User: The target is the bacterial sulfurtransferase TusA: MTTPVATLDFSGMSCPAPLVGAKRVVDDLQPGQTLVLISDCPGTPDDLAAWAKVTGHEVLATEKQAGGKTAFTIRKGGGEKRRVNVTLDIRGVSCPGPIVEAKRLLDAMRPGEVLLLISNCPGSPSDVRAWTKGGAIELEAAVEAGRGSHEFYLKKN

The starting design is an 83-residue minibinder: GRRLSEEEREDFEILAAILQERARRDGLTSLSRELSRVLASGPVEEYDPAQLEFLRENMGLVPDPRSARAVVRELIRRLRAAQ

Predicted complex (target, then binder):
Amino acid sequence: MTTPVATLDFSGMSCPAPLVGAKRVVDDLQPGQTLVLISDCPGTPDDLAAWAKVTGHEVLATEKQAGGKTAFTIRKGGGEKRRVNVTLDIRGVSCPGPIVEAKRLLDAMRPGEVLLLISNCPGSPSDVRAWTKGGAIELEAAVEAGRGSHEFYLKKN
Amino acid sequence: GRRLSEEEREDFEILAAILQERARRDGLTSLSRELSRVLASGPVEEYDPAQLEFLRENMGLVPDPRSARAVVRELIRRLRAAQ
Repeated sequence: MTTPVATLDFSGMSCPAPLVGAKRVVDDLQPGQTLVLISDCPGTPDDLAAWAKVTGHEVLATEKQAGGKTAFTIRKGGGEKRRVNVTLDIRGVSCPGPIVEAKRLLDAMRPGEVLLLISNCPGSPSDVRAWTKGGAIELEAAVEAGRGSHEFYLKKN
Repeated sequence: GRRLSEEEREDFEILAAILQERARRDGLTSLSRELSRVLASGPVEEYDPAQLEFLRENMGLVPDPRSARAVVRELIRRLRAAQ
């Protein structure tokens, strides 16, 4: 674990202000650097989890402190930022439904935008690979998320 | 109307993603998918500051599931009216 560049105490602030404040500092970090965020808003753990998912950052540690505060150690993600413009969680839908809906959304999106497709039908990995071979939609990453779920980062070219 | 700055667009996108994740956790699957459709159709650079201010003012209420439903529904309504 690297030494944090700063500790930001946003106790007393309502969600999502602690996250927005932390984001402004993390945006200026180099990949791999860490920040400690202190918050007493009960929603902060969930806010950070969602933020980490769409940005590629990581929450390395969560430590409770006195006074209802929690300290979160956040690491800036390495490599290029995965800016997700739209998230589609379509778990529970049978193949080929996830691809049909993903195509519908990407048709409406602008070139350069990224859709995060979350699917758990067993055919999704092969369907996504077949779909993205043509180059109109680029598969930037595919991540196994447990319990048969996959997360596909789909960029419209 | 004034359009969002790049920093404001990034803030909006992150807050909307957080709201969407909370909706998924609370079992509001249909609303979460509806929000995805609305966000796909409207480029964020065309949103006005009122939508970001709405999120900033209401995200503190989202830990309560009934408030989360209301916030998601109202965001969808606002974004559709802007499209």

Where does it sit?

Reply: The binder's first helix lies against target Lys23, Asp47 and Trp51 and reaches the strand carrying Thr87 and Asp89. Its second helix meets that strand and the target helix bearing Glu101 and Leu105. All structures and binding effects here are computed rather than measured, so they may be mistaken.

User: What happens in the first step, E13R/L19Y/S36A?

Reply: Binder Glu13 grazes target Arg83 and Asn85, binder Leu19 has no lasting contact, and Ser36 hydrogen-bonds to the target's Thr87 backbone. Computed binding goes down sharply. No reliable pose emerges, and the three effects cannot be separated.

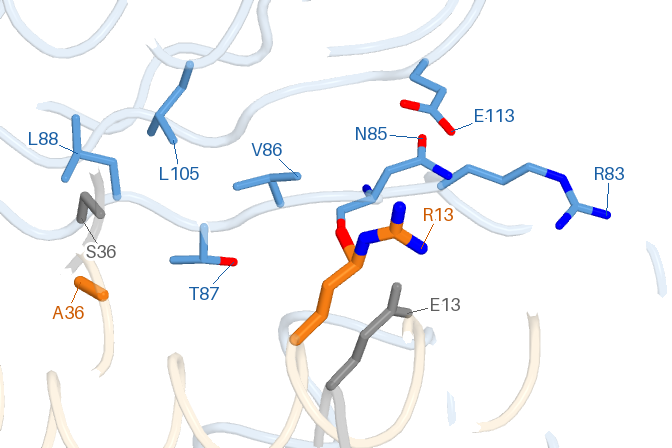
E13R and S36A, with old side chains gray and new ones orange, near target Arg83, Asn85 and Thr87 in blue. Here and below, any dashes link polar atoms that lie close in one sampled model; the text counts only contacts that most of the models share.

User: What about L39F/S41A?

Reply: In the binder's second helix, Leu39 brushes target Val86 and Ser41 brushes target Ala108. Computed binding goes down. The binder's placement becomes uncertain, which those faint contacts don't explain.

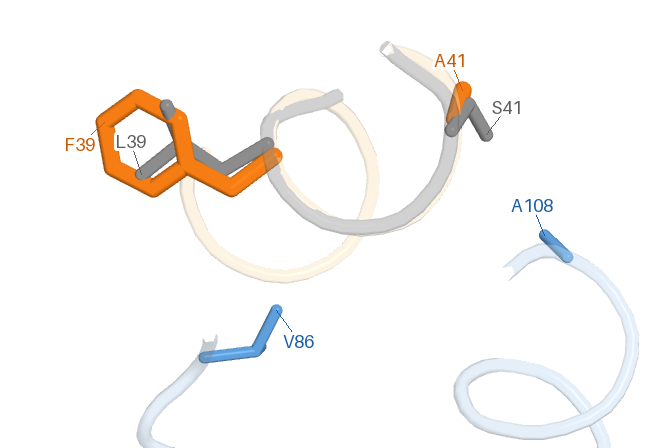
L39F and S41A with target Val86 and Ala108.

User: And E10D/R25G?

Reply: Both first-helix residues form salt bridges, Glu10 with target Lys23 and Arg25 with target Asp46. Computed binding goes far down, with no dependable pose. Shortening one side chain and removing the other may cost both bridges, and glycine can loosen a helix.

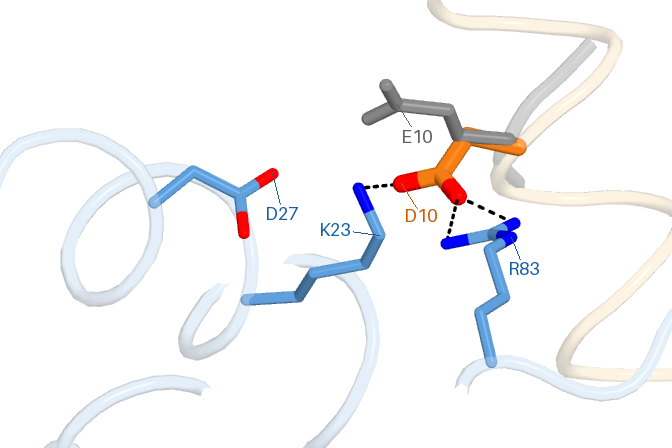
E10D with target Lys23, Asp27 and Arg83.

User: How does I18R/S41F/R56W fare?

Reply: Binder Ile18 rests against target Leu19 and Asp47, Ser41 skims target Ala108, and Arg56 lies near the target's like-charged Arg24. This step sends computed binding steeply down and leaves the pose unresolved. Forcing a charge into the partly nonpolar site at position 18 is one plausible cause.

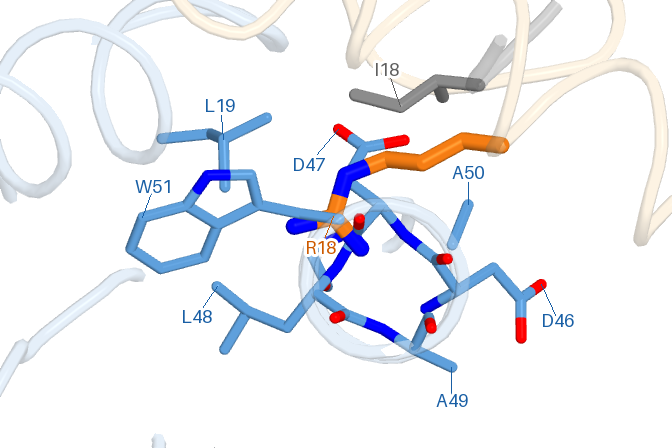
I18R laid onto the earlier pose, with target Leu19, Asp47 and Trp51.

User: What does L39Q do?

Reply: Binder Leu39 has only its glancing contact with target Val86. Computed binding goes up, making this the running best. Gln39 packs against Val86 and hydrogen-bonds to the target's Thr87 backbone, suggesting that an amide suits the strand's exposed edge. Elsewhere, binder Glu21 gains a salt bridge with target Lys53.

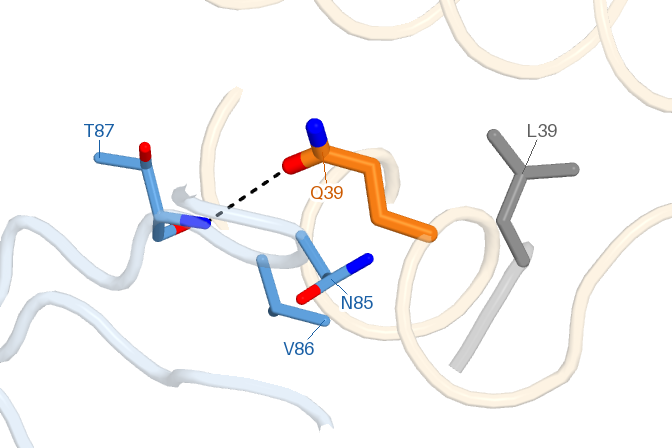
L39Q with target Val86 and Thr87, the old binder laid onto the new pose.

User: With Gln39 kept, what about R22P/S41N/L61I?

Reply: Binder Arg22 pairs with target Asp47, Ser41 just reaches target Ala108, and binder Leu61 has no consistent partner. Computed binding goes down heavily, without a trustworthy pose. Proline removes the charge and probably distorts the first helix, though it isn't tested alone.

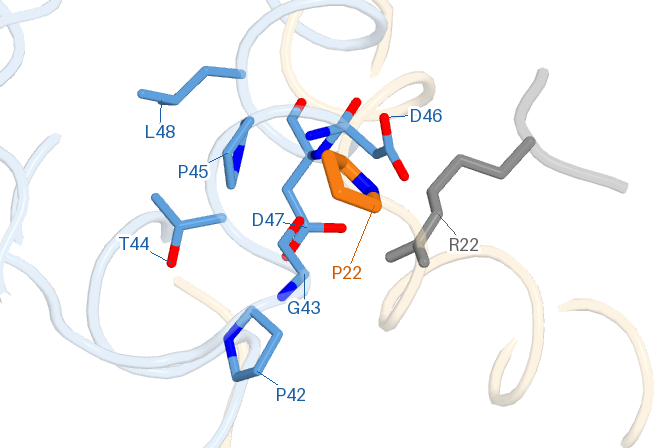
R22P laid onto the earlier pose, with target Gly43, Asp46 and Asp47.

User: And S36A by itself?

Reply: Binder Ser36 bonds to the target's Thr87 backbone and sits against its Leu88. Computed binding goes a long way down. Ala36 packs against target Leu105 but has no hydroxyl to offer, and binder Gln39 also loses its bond to Thr87. This design seems to depend on those links to the strand.

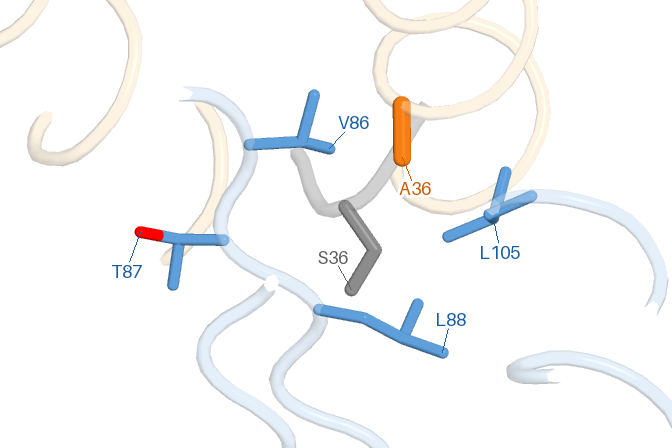
S36A with target Thr87, Leu88 and Leu105.

User: What comes of R24G/L61E?

Reply: The binder's Arg24 lies against target Asp89 in a salt bridge, close to target Arg91, while binder Leu61 holds no steady contact. Computed binding goes down sharply, and no clear pose remains. Losing the bridge or weakening the helix could be responsible, as could the new charge at 61.

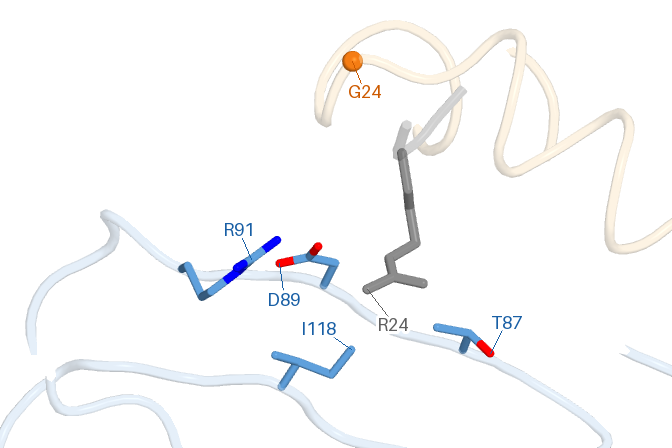
R24G laid onto the earlier pose, with target Asp89 and Arg91.

User: How about S36A/L55M/L61R?

Reply: Ser36 contacts target Thr87 and Leu88, whereas Leu55 and Leu61, in the binder's third helix, have no regular target partners. Computed binding again goes far down. With the pose uncertain, the lost hydroxyl is a reasonable suspect, since S36A alone is costly in this background.

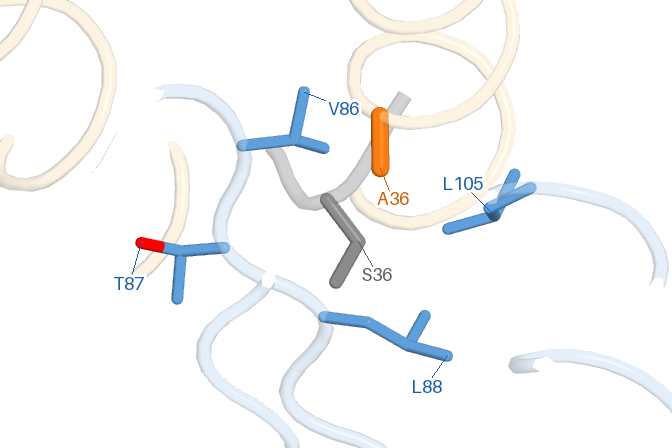
S36A with target Val86, Thr87, Leu88 and Leu105.

User: And R9A/S36A/M59V?

Reply: Binder Arg9 sits near the target's like-charged Arg110, Ser36 has the same strand contacts, and binder Met59 has no persistent contact in the running best. Computed binding goes down, though less than with S36A alone. Ala9 and Val59 make no lasting contacts, Ala36 only skims the target, and binder Gln20 loses its bond to target Thr87. Relieving repulsion at position 9 may offset some of the loss.

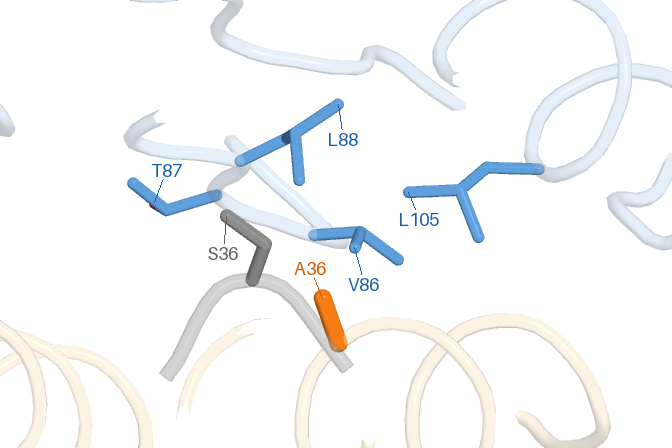
S36A beside target Val86, Thr87, Leu88 and Leu105.

User: What does E7D/S32A/Q39L give?

Reply: Binder Glu7 pairs with target Arg24, Ser32 grazes target Asp89, and Gln39 contacts target Val86 and Thr87. Computed binding stays about level, so the running best keeps Gln39. Asp7 and Ala32 lose touch, and Leu39 retains only the Val86 packing. New links from binder Glu6 to target Arg83 and binder Glu13 to target Asn85 may compensate.

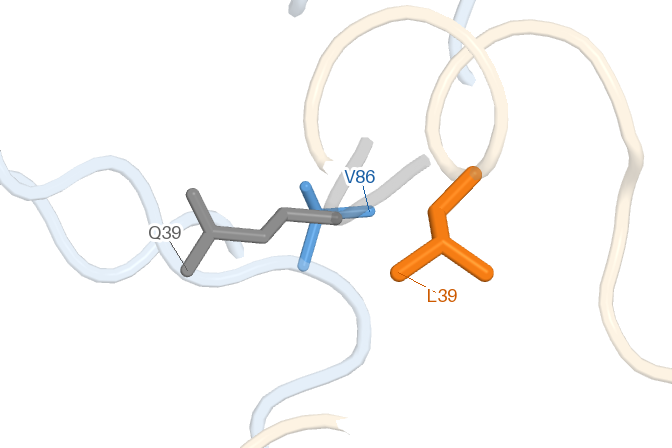
Q39L with target Val86, the old binder laid onto the new pose.

User: What about R33V/S41V/L61V?

Reply: Binder Arg33 bonds to the target's Asp89 backbone and leans on its Ile90, while binder Ser41 and Leu61 make little or no contact. Down goes computed binding, by a large margin, with no settled pose. Valine cannot supply arginine's reach or side-chain hydrogen bonds, and three beta-branched residues may also strain the helices.

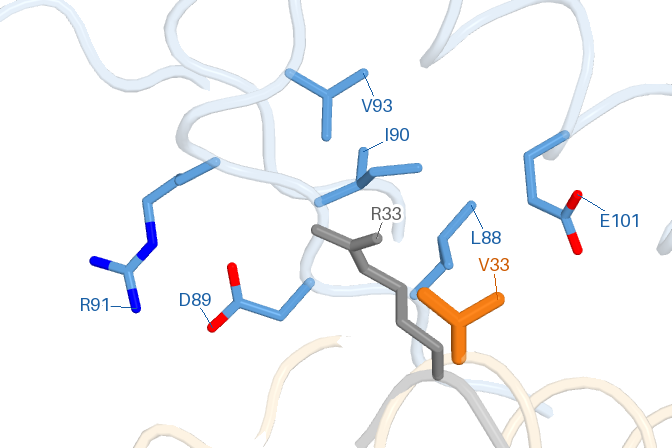
R33V with target Asp89, Ile90 and Glu101.

User: And I18E alone?

Reply: In the running best, Ile18 nestles against target Leu19, Ala50 and Trp51. Computed binding goes down steeply, and the binder cannot be placed reliably. This nonpolar patch probably resists burying a charge, which also fits the step containing I18R.

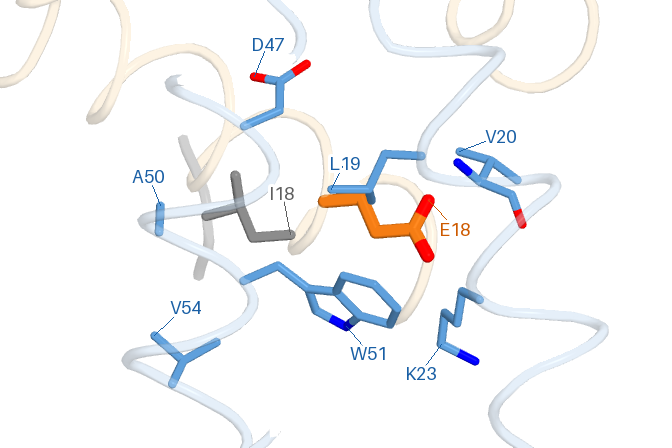
I18E laid onto the earlier pose, with target Leu19, Ala50 and Trp51.

User: What happens with R9A/E21L/G42F?

Reply: Binder Arg9 is near target Arg110, Glu21 touches target Ala50 and bridges to Lys53, and Gly42, in a binder loop, has no stable contact. Computed binding goes up, and all three changes join the running best. Ala9 brushes target Arg83, Leu21 packs against target Ala50 and Asp89, and Phe42 finds no steady partner. Binder Arg24 gains a bond to the target's Arg91 backbone, although Gln39 loses its bond to Thr87. Less repulsion and new packing may both help, but neither is isolated.

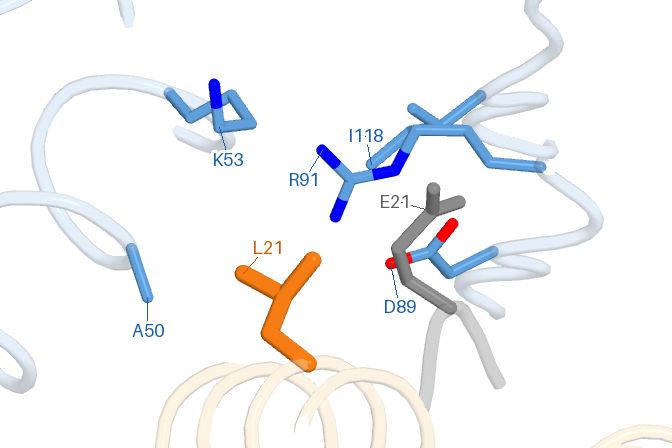
E21L with target Ala50, Lys53 and Asp89, the old binder laid onto the new pose.

User: From there, how does D11A/L21D/R37K do?

Reply: Binder Asp11 bridges to target Lys23 and Arg24, and Leu21 has the packing just described. Binder Arg37 pairs with target Glu101 and lies along Arg104 and Leu105. Computed binding goes down greatly, and the pose shifts. Ala11 loses contact, Asp21 pairs with target Lys53, and Lys37 scarcely reaches Leu105. Losing salt bridges on both helices likely outweighs the new one.

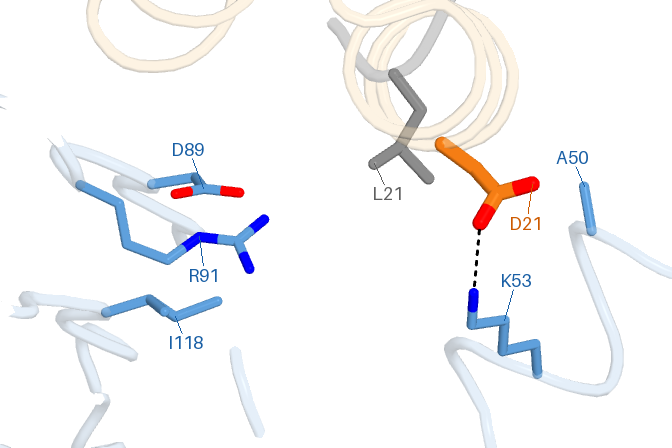
L21D with target Ala50, Lys53 and Asp89.

User: And L21R/S36A?

Reply: Binder Leu21 touches target Ala50 and Asp89, while Ser36 bonds to target Thr87 and meets Leu105. The pair takes computed binding up and becomes the running best. Arg21 forms a salt bridge with target Asp46, and Ala36 fits against target Leu88 and Leu105. Binder Glu6 also gains a bridge to target Arg82. Alanine may be tolerable here because of these gains, and because binder Glu13 and Gln20 both bond to the Thr87 backbone.

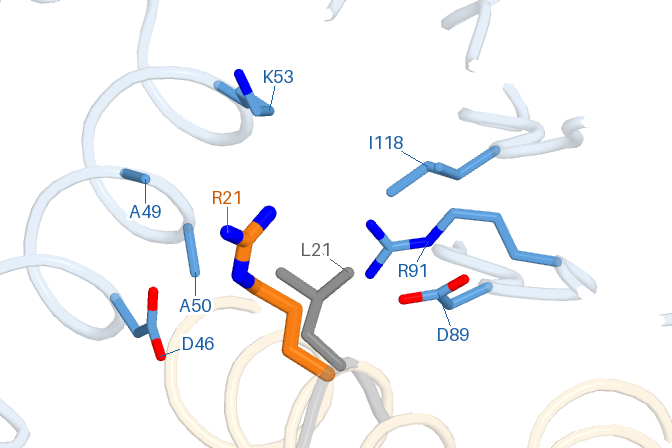
L21R with target Asp46, Ala50, Lys53 and Asp89.

User: What about E6Q/R21K/E45K?

Reply: All three binder residues form salt bridges: Glu6 with target Arg82, Arg21 with target Asp46, and Glu45 with target Arg82 and Arg110. Computed binding goes down. Gln6 only grazes target Arg83, and Lys45 has no regular contact. Lys21 lies against target Thr87, Asp89 and Ile118, near the like-charged Lys53. The lost bridges probably account for the decline, in unknown shares.

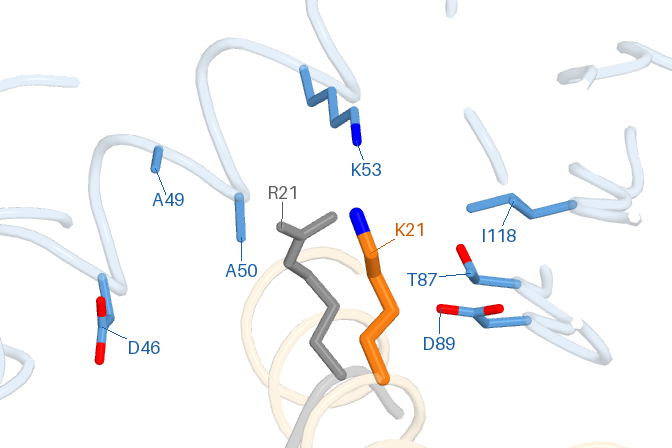
R21K with target Asp46, Lys53, Thr87, Asp89 and Ile118.

User: Which design is best overall?

Reply: It carries R9A/E21R/S36A/L39Q/G42F, and its computed binding is far above the starting design's. Its sequence is: GRRLSEEEAEDFEILAAILQRRARRDGLTSLSRELARVQASFPVEEYDPAQLEFLRENMGLVPDPRSARAVVRELIRRLRAAQ

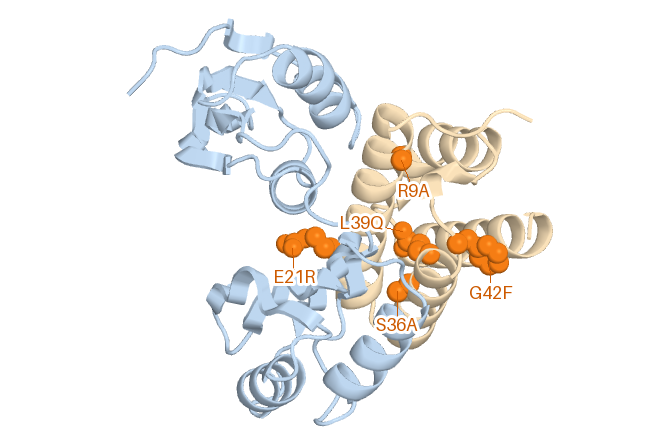
The whole final complex, with the target pale blue, the binder pale orange and side chains that differ from the start as orange spheres.

User: What does this target want from a binder?

Reply: The predictions favor a first helix with nonpolar side chains at 14 and 18, facing the target helix that runs through Asp47 and Trp51. Complementary charges flank them: binder Glu10 and Asp11 toward target Lys23, and binder Arg21 toward target Asp46. Farther out, binder Arg37 pairs with target Glu101, and acids at 6 and 45 face the target's Arg82 and Arg110 region. Support for these pairs comes from modelled contacts and combined changes.

They also favor hydrogen bonds to the target backbone around Thr87, supplied in the best design by binder Glu13 and Gln20, with binder Arg24 and Arg33 packing nearby. Glutamine at 39 raises computed binding when introduced, though its own backbone bond doesn't persist. Position 36 suits serine, with alanine carried forward only alongside Arg21.

The clearest things to avoid are a charge at 18 and removing strand hydrogen bonds without replacement. More tentatively, the predictions disfavor glycine or proline in the first helix, and assuming that lysine can stand in for arginine at 21 or 37.